# Editing a minibinder against a DUF59 protein

The target, a DUF59 domain-containing protein from Lactobacillales: MSDSLNELPTEQQIMNERILEQLELVIDPELGIDIVNLGLVYQVEYREQNIAYVLMTLTTPACPLADIIFDEVDKAVKSLEEVDEVELELSFYPPWQPDRMSRYARIALGFSG

The starting binder, 78 residues long: DDKLKKAYKILRELANKFVNEMIENGFKEDIDELKKKYLKEILEVIEEFSDDIDNFEEYAYSAFDRFVDIYLALYLNQ

The two are predicted to dock like this:
């Protein structure tokens, strides 16, 4: 059942993937790695009225550079012609953990594990 | 912007070195001496970049501590 559904993606699934691709352009300035590979993006959803919903976190609630990241998210996702507005929701629950990082992100940090 | 990225890259490299030395020392009582050594190196980074980055001294210590926690978690999750 689920494998069948994955063979022909819906239009929303296509747009969600395109939103994620734009989010890969957004670099966390402290870690120097994009927010998708860091595991900071919890959910994306392309919605009616050309709204892109982004649920994300930060590595810490006290991140002094959060506004830079939020501004870059807005710009990157709005570069998609099909997106008129970005609704960004910040959540620290669950708290971010380093195990959310992809293998690529770990290597980029200089961790050979 | 470029200066900010460079400053944090140096701090990440210091945190990685600190964690590697902690691992090599087996988390022994010498950790306080190791912290003092790395505090000195962090102060050199602060001196280099404070004219370019507002409030960098506080950000540098906070970022270093967080980077240490990240590298420790990655080592333990191997």
């Amino acid at each position: 059942m689920s494998d069948s559904l994955n063979e022909l993606p819906t239009e929303q699934q296509i747009m969600n993937e395109r939103i994620l691709e734009q989010l890969e352009l957004v670099i966390d300035p402290e870690l120097g790695i994009d927010i998708v590979n860091l595991g900071l993006v919890y959910q994306v959803e392309y919605r009616e009225q050309n709204i892109a919903y982004v649920l994300m976190t930060l590595t810490t609630p006290a991140c002094p550079l959060a506004d830079i990241i939020f501004d870059e998210v807005d710009k990157a996702v709005k570069s998609l012609e099909e997106v008129d507005e970005v609704e960004l929701e910040l959540s620290f629950y669950p708290p971010w953990q380093p195990d959310r990082m992809s293998r690529y992100a770990r290597i980029a940090l200089g961790f050979s594990g | 912007d470029d200066k900010l990225k460079k400053a944090y890259k140096i701090l990440r490299e210091l945190a990685n070195k600190f964690v590697n030395e902690m691992i090599e020392n087996g988390f022994k009582e010498d950790i306080d001496e190791l912290k003092k050594k790395y505090l000195k190196e962090i102060l050199e980074v602060i001196e280099e970049f404070s004219d370019d980055i507002d409030n960098f001294e506080e950000y540098a210590y906070s970022a270093f501590d967080r980077f240490v926690d990240i590298y420790l978690a990655l080592y333990l999750n191997q």

The binder's first and third helices meet the target's loop at Glu30 and Leu31, with Pro64 and Leu65 to one side. The third helix continues across a largely nonpolar patch that includes target Trp96, Pro98, Met101 and Phe111.

Every structure and effect described here is computed, not measured. Each variant edits the working design, the best binder so far, and residues are the binder's unless marked as the target's.

## K5F and N16R

Both positions lie in helix 1. Lys5 has no steady contact, and Asn16 grazes target Gly110. What do these edits do for binding?

Result: They greatly improve predicted binding, and both enter the working design. Phe5 packs against target Ile27 and Pro29. Arg16 hydrogen-bonds to the backbone of target Leu109 and Gly110 and lies against Phe111. Either could contribute.

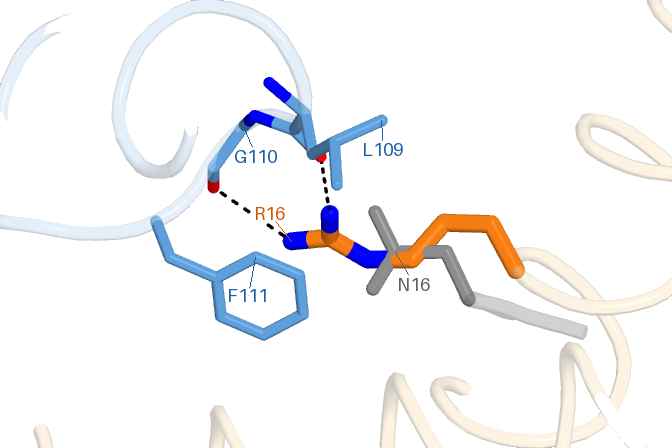
N16R beside target Leu109, Gly110 and Phe111, with the old side chain gray, the new one orange and the target blue. These views use one predicted model apiece and draw its polar contacts as dashes; the description keeps to bonds found in a majority of the models.

## Y8V and F67H

Tyr8, in helix 1, rests on target Glu30 and Leu65, and Phe67, in helix 3, on target Glu30 and Leu31. Would these edits strengthen binding?

Result: No, it is predicted to weaken sharply. Val8 keeps both partners, but His67 loses target Leu31, and Phe5 leaves target Ile27. Reduced nonpolar coverage may be responsible, though neither edit is isolated.

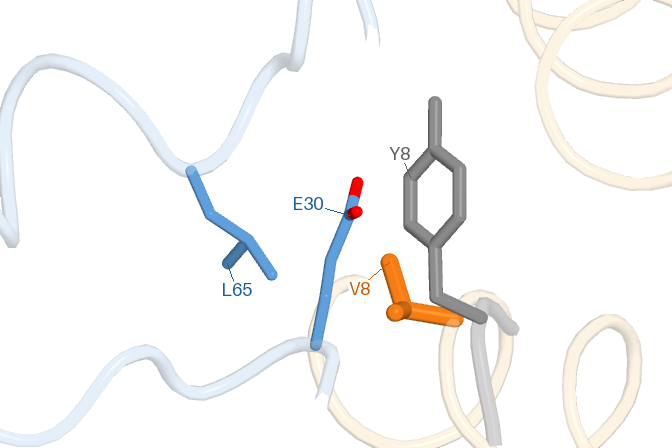
Y8V with target Glu30 and Leu65, the old binder overlaid on the new pose.

## Y8R and R16K

These edits replace Tyr8, against target Glu30 and Leu65, and Arg16, which bonds to the target backbone. Do they tend to help or spoil binding?

Result: They spoil predicted binding badly, leaving no reliable pose. Arginine may bring unwelcome charge near target Leu65, and lysine offers fewer hydrogen-bond donors than Arg16, but both explanations are conjecture.

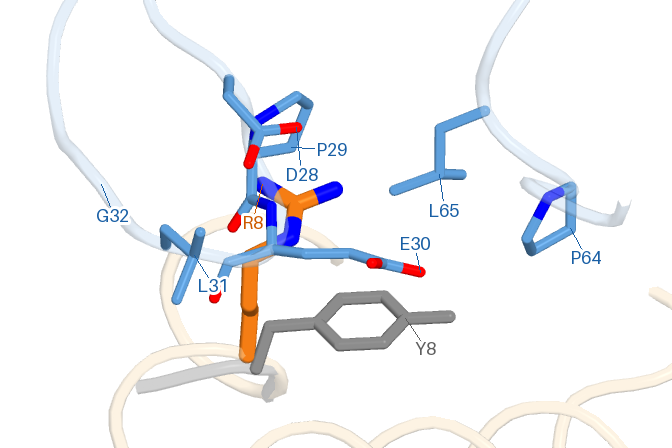
Y8R near target Pro29, Glu30 and Leu65, the variant overlaid on the earlier pose.

## F5K

Phe5 covers target Ile27 and Pro29. With the original lysine restored, how does the binder compare?

Result: It is predicted to bind far worse. Lys5 again finds no steady partner. This isolates the value of Phe5, whose ring probably suits these nonpolar residues better than a flexible, charged chain does.

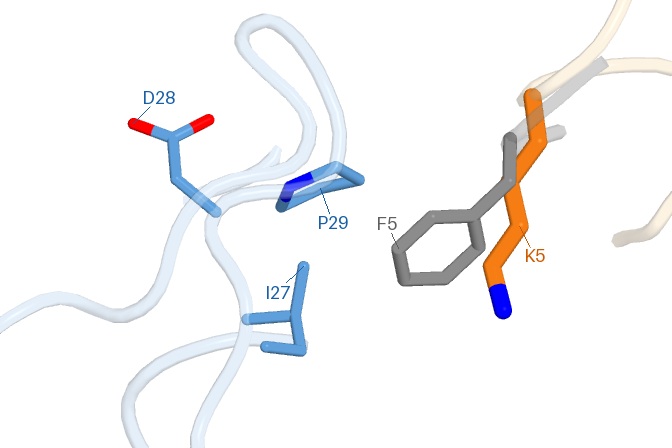
F5K beside target Ile27, Asp28 and Pro29.

## F67I

Phe67 lies against target Glu30 and Leu31. Keep or toss isoleucine here?

Result: Keep; predicted binding improves greatly, and F67I joins the working design. Ile67 touches only target Glu30, but Tyr8 now packs on target Pro29 and Arg12 hydrogen-bonds to that proline's backbone. The smaller side chain may let helix 1 settle closer to the loop.

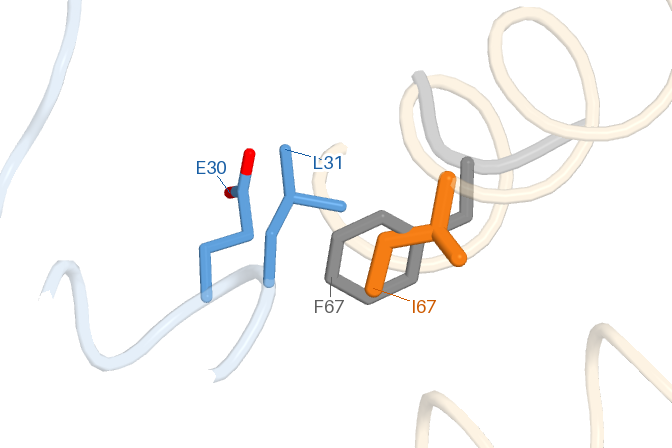
F67I beside target Glu30 and Leu31.

## A63T

Ala63, in helix 3, just brushes target Glu30. How does a threonine variant compare in affinity?

Result: It falls far short in the prediction, and its placement is uncertain. A branched side chain might crowd this spot, at least with the present neighbors, but no dependable contacts support that idea.

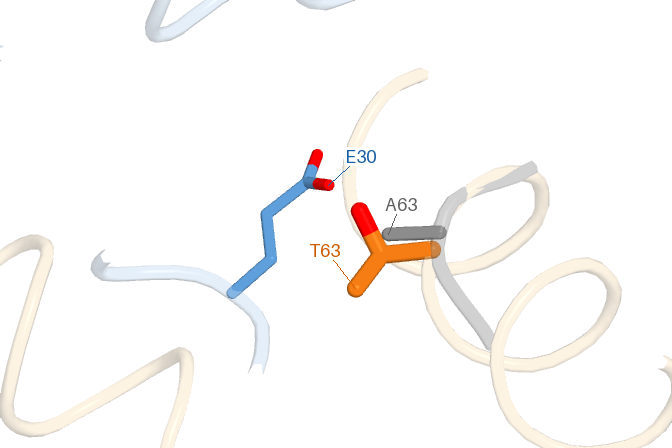
A63T next to target Glu30.

## Y8I

Tyr8 now spans target Pro29, Glu30 and Leu65. What does isoleucine do to binding?

Result: It severely impairs predicted binding. Ile8 retains target Pro29 and Glu30 but loses Leu65, while Leu4 and Phe5 also lose loop contacts. A short, branched side chain may seat helix 1 less well.

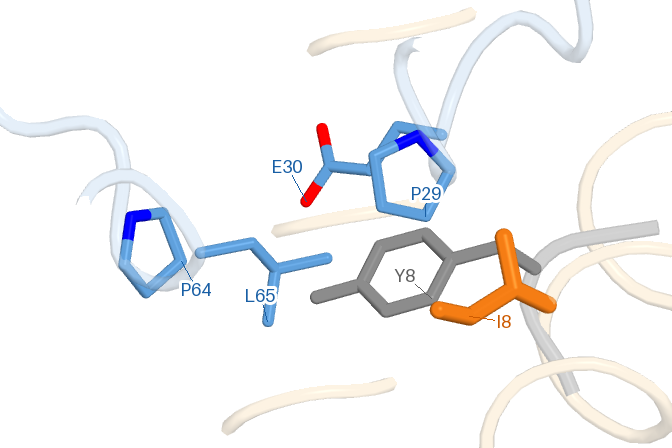
Y8I among target Pro29, Glu30, Pro64 and Leu65.

## I67R

Ile67 packs against target Glu30. If the binder carried arginine here, would it bind more strongly?

Result: No, predicted binding weakens greatly, and no convincing pose emerges. A nearby glutamate does not guarantee a salt bridge. Arginine is probably too long and polar for a spot that also borders target Leu31.

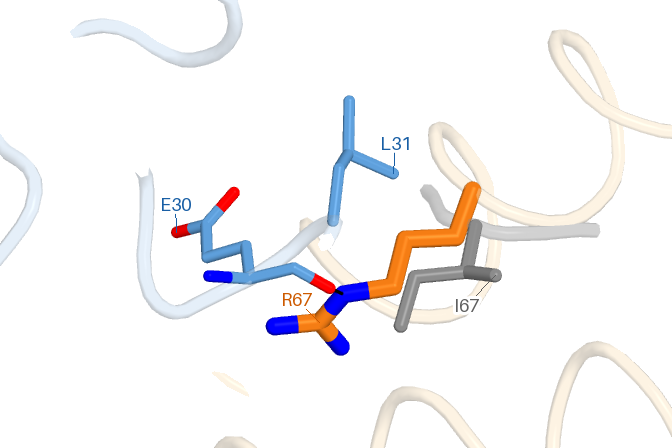
I67R beside target Glu30 and Leu31.

## L74M

Leu74, late in helix 3, nestles against target Met101, Arg106 and Phe111. Is methionine likely to help or harm?

Result: It harms predicted binding considerably. Met74 keeps those partners and adds target Pro98, but Ala73 loses that proline, Arg16 loses target Phe111, and Gln78 loses its bond to the backbone of target Ser112. Leucine's compact shape may fit without disturbing its neighbors.

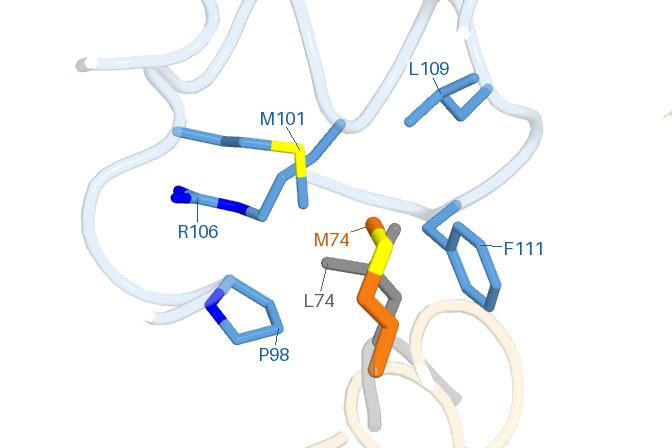
L74M among target Pro98, Met101, Arg106, Leu109 and Phe111.

## Y71F

Tyr71, in helix 3, leans on target Phe111. How does the binder compare without this hydroxyl?

Result: It is predicted to bind comparably, so the working design keeps tyrosine. Phe71 holds target Phe111 and adds Leu109, suggesting that the hydroxyl is dispensable.

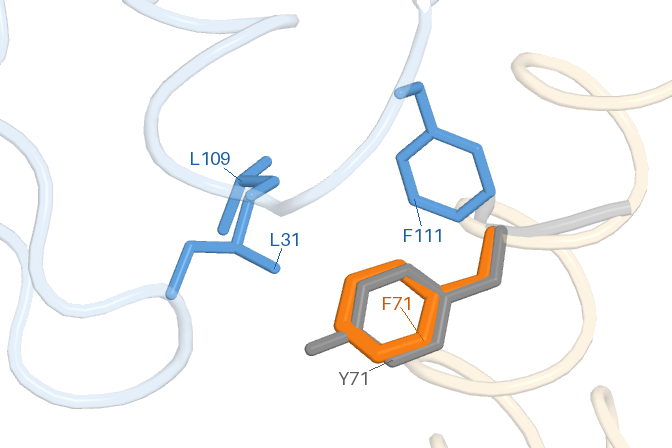
Y71F near target Leu31, Leu109 and Phe111.

## Y8M and A63T

Tyr8 covers target Pro29, Glu30 and Leu65, while Ala63 skims target Glu30. Is this pair one to keep or toss?

Result: Either would do; predicted binding is about the same, and the working design stands. Met8 packs on target Pro29 and Glu30, Thr63 hydrogen-bonds to that glutamate, and Tyr59 picks up target Leu65. Since A63T alone fares badly, flexible methionine may help accommodate the threonine.

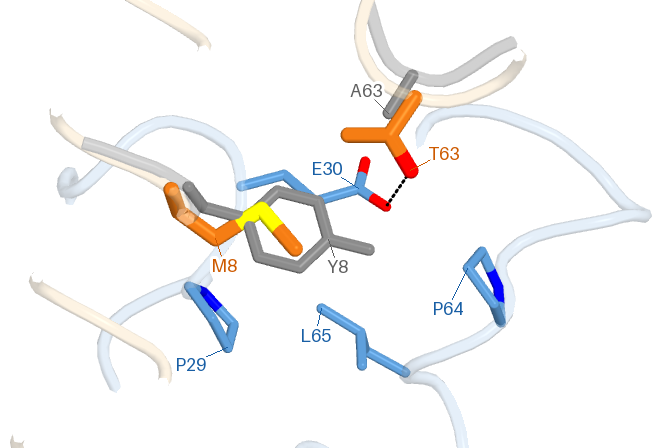
Y8M and A63T with target Pro29, Glu30, Pro64 and Leu65.

## I67T and Y75T

In helix 3, Ile67 contacts target Glu30, and Tyr75 only grazes target Phe111. How does the double threonine variant compare in affinity?

Result: It falls short in the prediction. Thr67 makes only glancing contact with target Glu30 and Leu31, as Thr75 does with target Phe111. Weaker packing at 67 is a plausible cause, but Y75T may contribute.

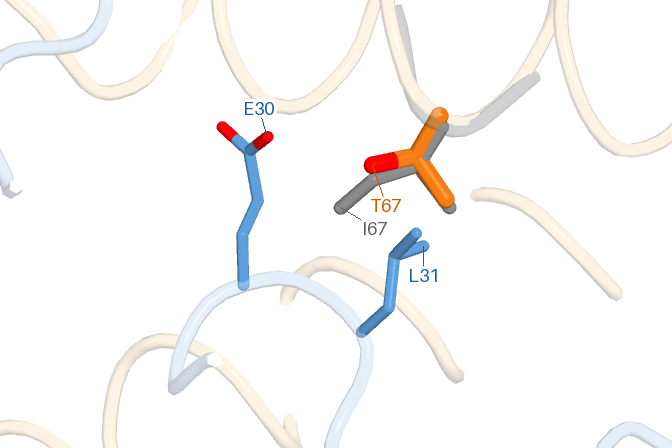
I67T beside target Glu30 and Leu31.

## V19L and A63T

Val19, in helix 1, has no steady target partner, and Ala63 sits at the edge of target Glu30. What is the effect on binding?

Result: Predicted binding is badly impaired, with no trustworthy pose. This resembles A63T alone, so V19L provides no evident rescue, and its own effect remains unknown.

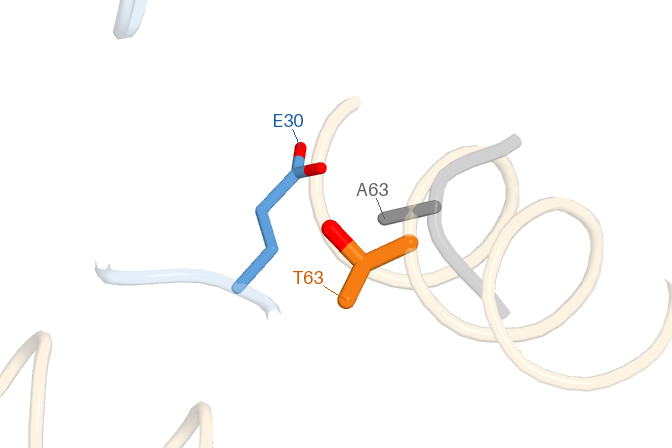
A63T shown with target Glu30.

## K9A and Y71F

Lys9, in helix 1, makes no lasting target contact, and Tyr71 touches target Phe111. Would this pair tighten binding?

Result: No, predicted binding stays about the same, and neither edit is adopted. Ala9 also finds no partner, Phe71 again adds target Leu109, and Arg16 slips off target Phe111. With Y71F neutral alone, Lys9 appears to matter little.

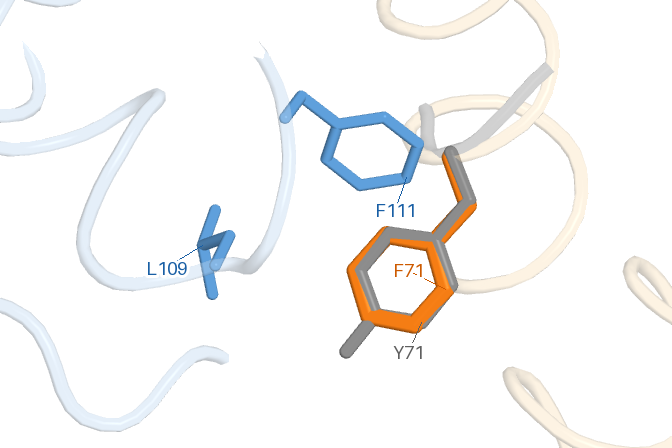
Y71F beside target Leu109 and Phe111.

## I67V and Y71F

Ile67 meets target Glu30, and Tyr71 meets target Phe111. Does trimming both improve or spoil binding?

Result: Neither, according to the prediction, so the working design is unchanged. Val67 packs on target Leu31 instead, Ala63 settles against target Glu30, and Phe71 adds target Leu109. Position 67 seems content with either branched, nonpolar side chain.

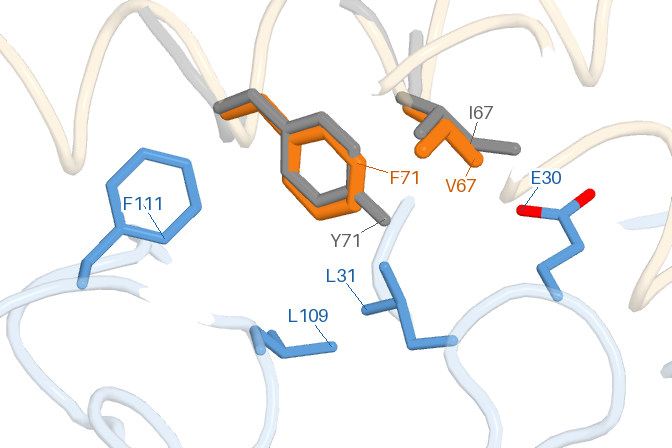
I67V and Y71F with target Glu30, Leu31, Leu109 and Phe111.

## R12G and Y59E

Arg12, in helix 1, hydrogen-bonds to the backbone of target Pro29 and Glu30 and packs on Leu31. Tyr59, in helix 3, rests on target Pro64. How does the binder fare after both edits?

Result: It is predicted to bind worse. Gly12 scarcely reaches target Glu30, Glu59 has no steady contact, and Leu4, Phe5 and Tyr8 each lose a loop contact. Either substitution could account for the decline.

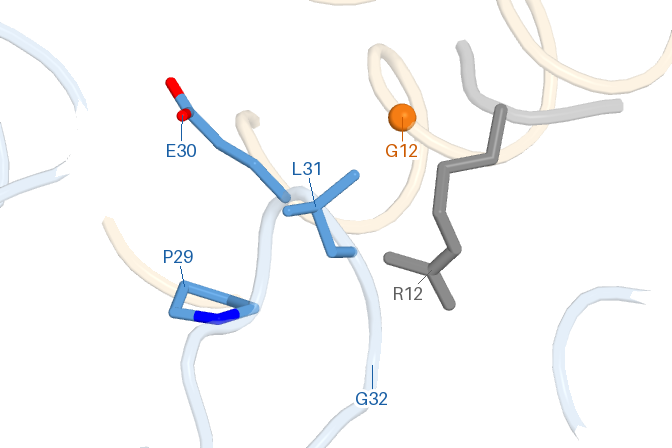
R12G beside target Pro29, Glu30, Leu31 and Gly32.

## Q78W

Gln78, the binder's last residue, packs on target Phe111 and hydrogen-bonds to Ser112. Keep or toss tryptophan here?

Result: Toss; predicted binding worsens. Trp78 makes no steady contact, and Arg16 loses target Phe111. The bulky ring apparently cannot replace glutamine's polar attachment.

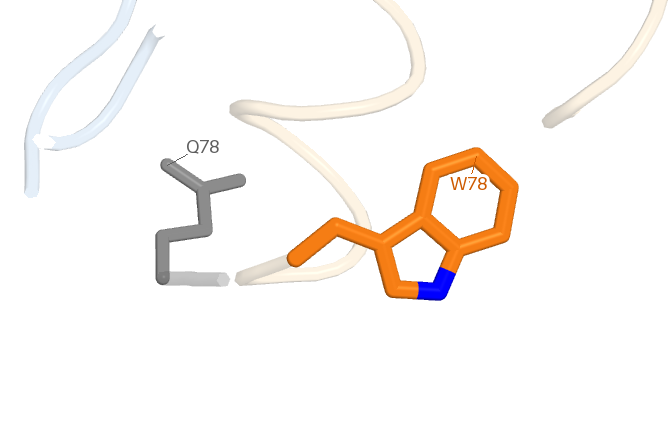
Q78W, with the old binder overlaid on the new pose and no target residue near enough to draw.

## F5Y and R66F

Phe5 covers target Ile27 and Pro29. Arg66, in helix 3, forms a salt bridge with target Glu30 and touches Thr60. How does this variant compare in affinity?

Result: It falls far short in the prediction. Tyr5 keeps its packing and adds a hydrogen bond to the backbone of target Ile27. Phe66 touches target Glu30, Leu31, Thr59, Thr60 and Trp96 but cannot form the salt bridge. That loss is a likely cause, although neither edit is tested alone.

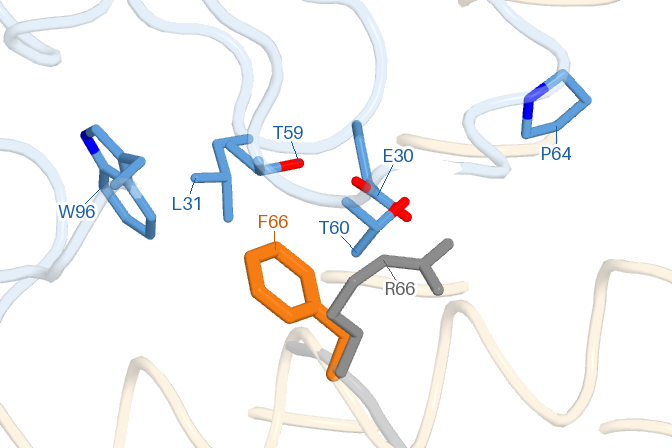
R66F among target Glu30, Leu31, Thr59, Thr60, Pro64 and Trp96.

## What this target wants from a binder

The best design carries K5F, N16R and F67I. It has a confidently modelled interface and is predicted to bind far better than the start.

Its sequence: DDKLFKAYKILRELARKFVNEMIENGFKEDIDELKKKYLKEILEVIEEFSDDIDNFEEYAYSAFDRIVDIYLALYLNQ

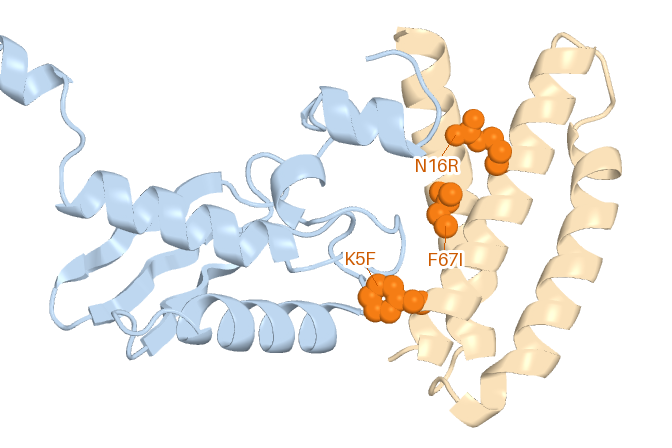
The final complex, with the target pale blue, the binder pale orange and the changed side chains as orange spheres.

Around the target's Ile27 to Leu31 loop, the predictions favor phenylalanine at 5, tyrosine at 8, and a compact nonpolar residue at 67, isoleucine or probably valine. Arg12 bonds to this loop's backbone and Arg66 pairs with target Glu30. Both look worth preserving, though each is only changed alongside another edit.

Toward the target's tail, the predictions favor leucine at 74 and glutamine at 78, and accept either tyrosine or phenylalanine at 71. Arg16 adds a backbone bond whose separate value is untested, while Ile70 and Ala73 cover target Leu31, Trp96 and Pro98.

They disfavor lysine at 5, isoleucine at 8, arginine at 67, methionine at 74 and tryptophan at 78. Threonine at 63 is tolerated only alongside Met8 among these variants. Throughout, a side chain that reaches more target residues can still lower predicted binding, so judge each edit by what its neighbors gain and lose as well.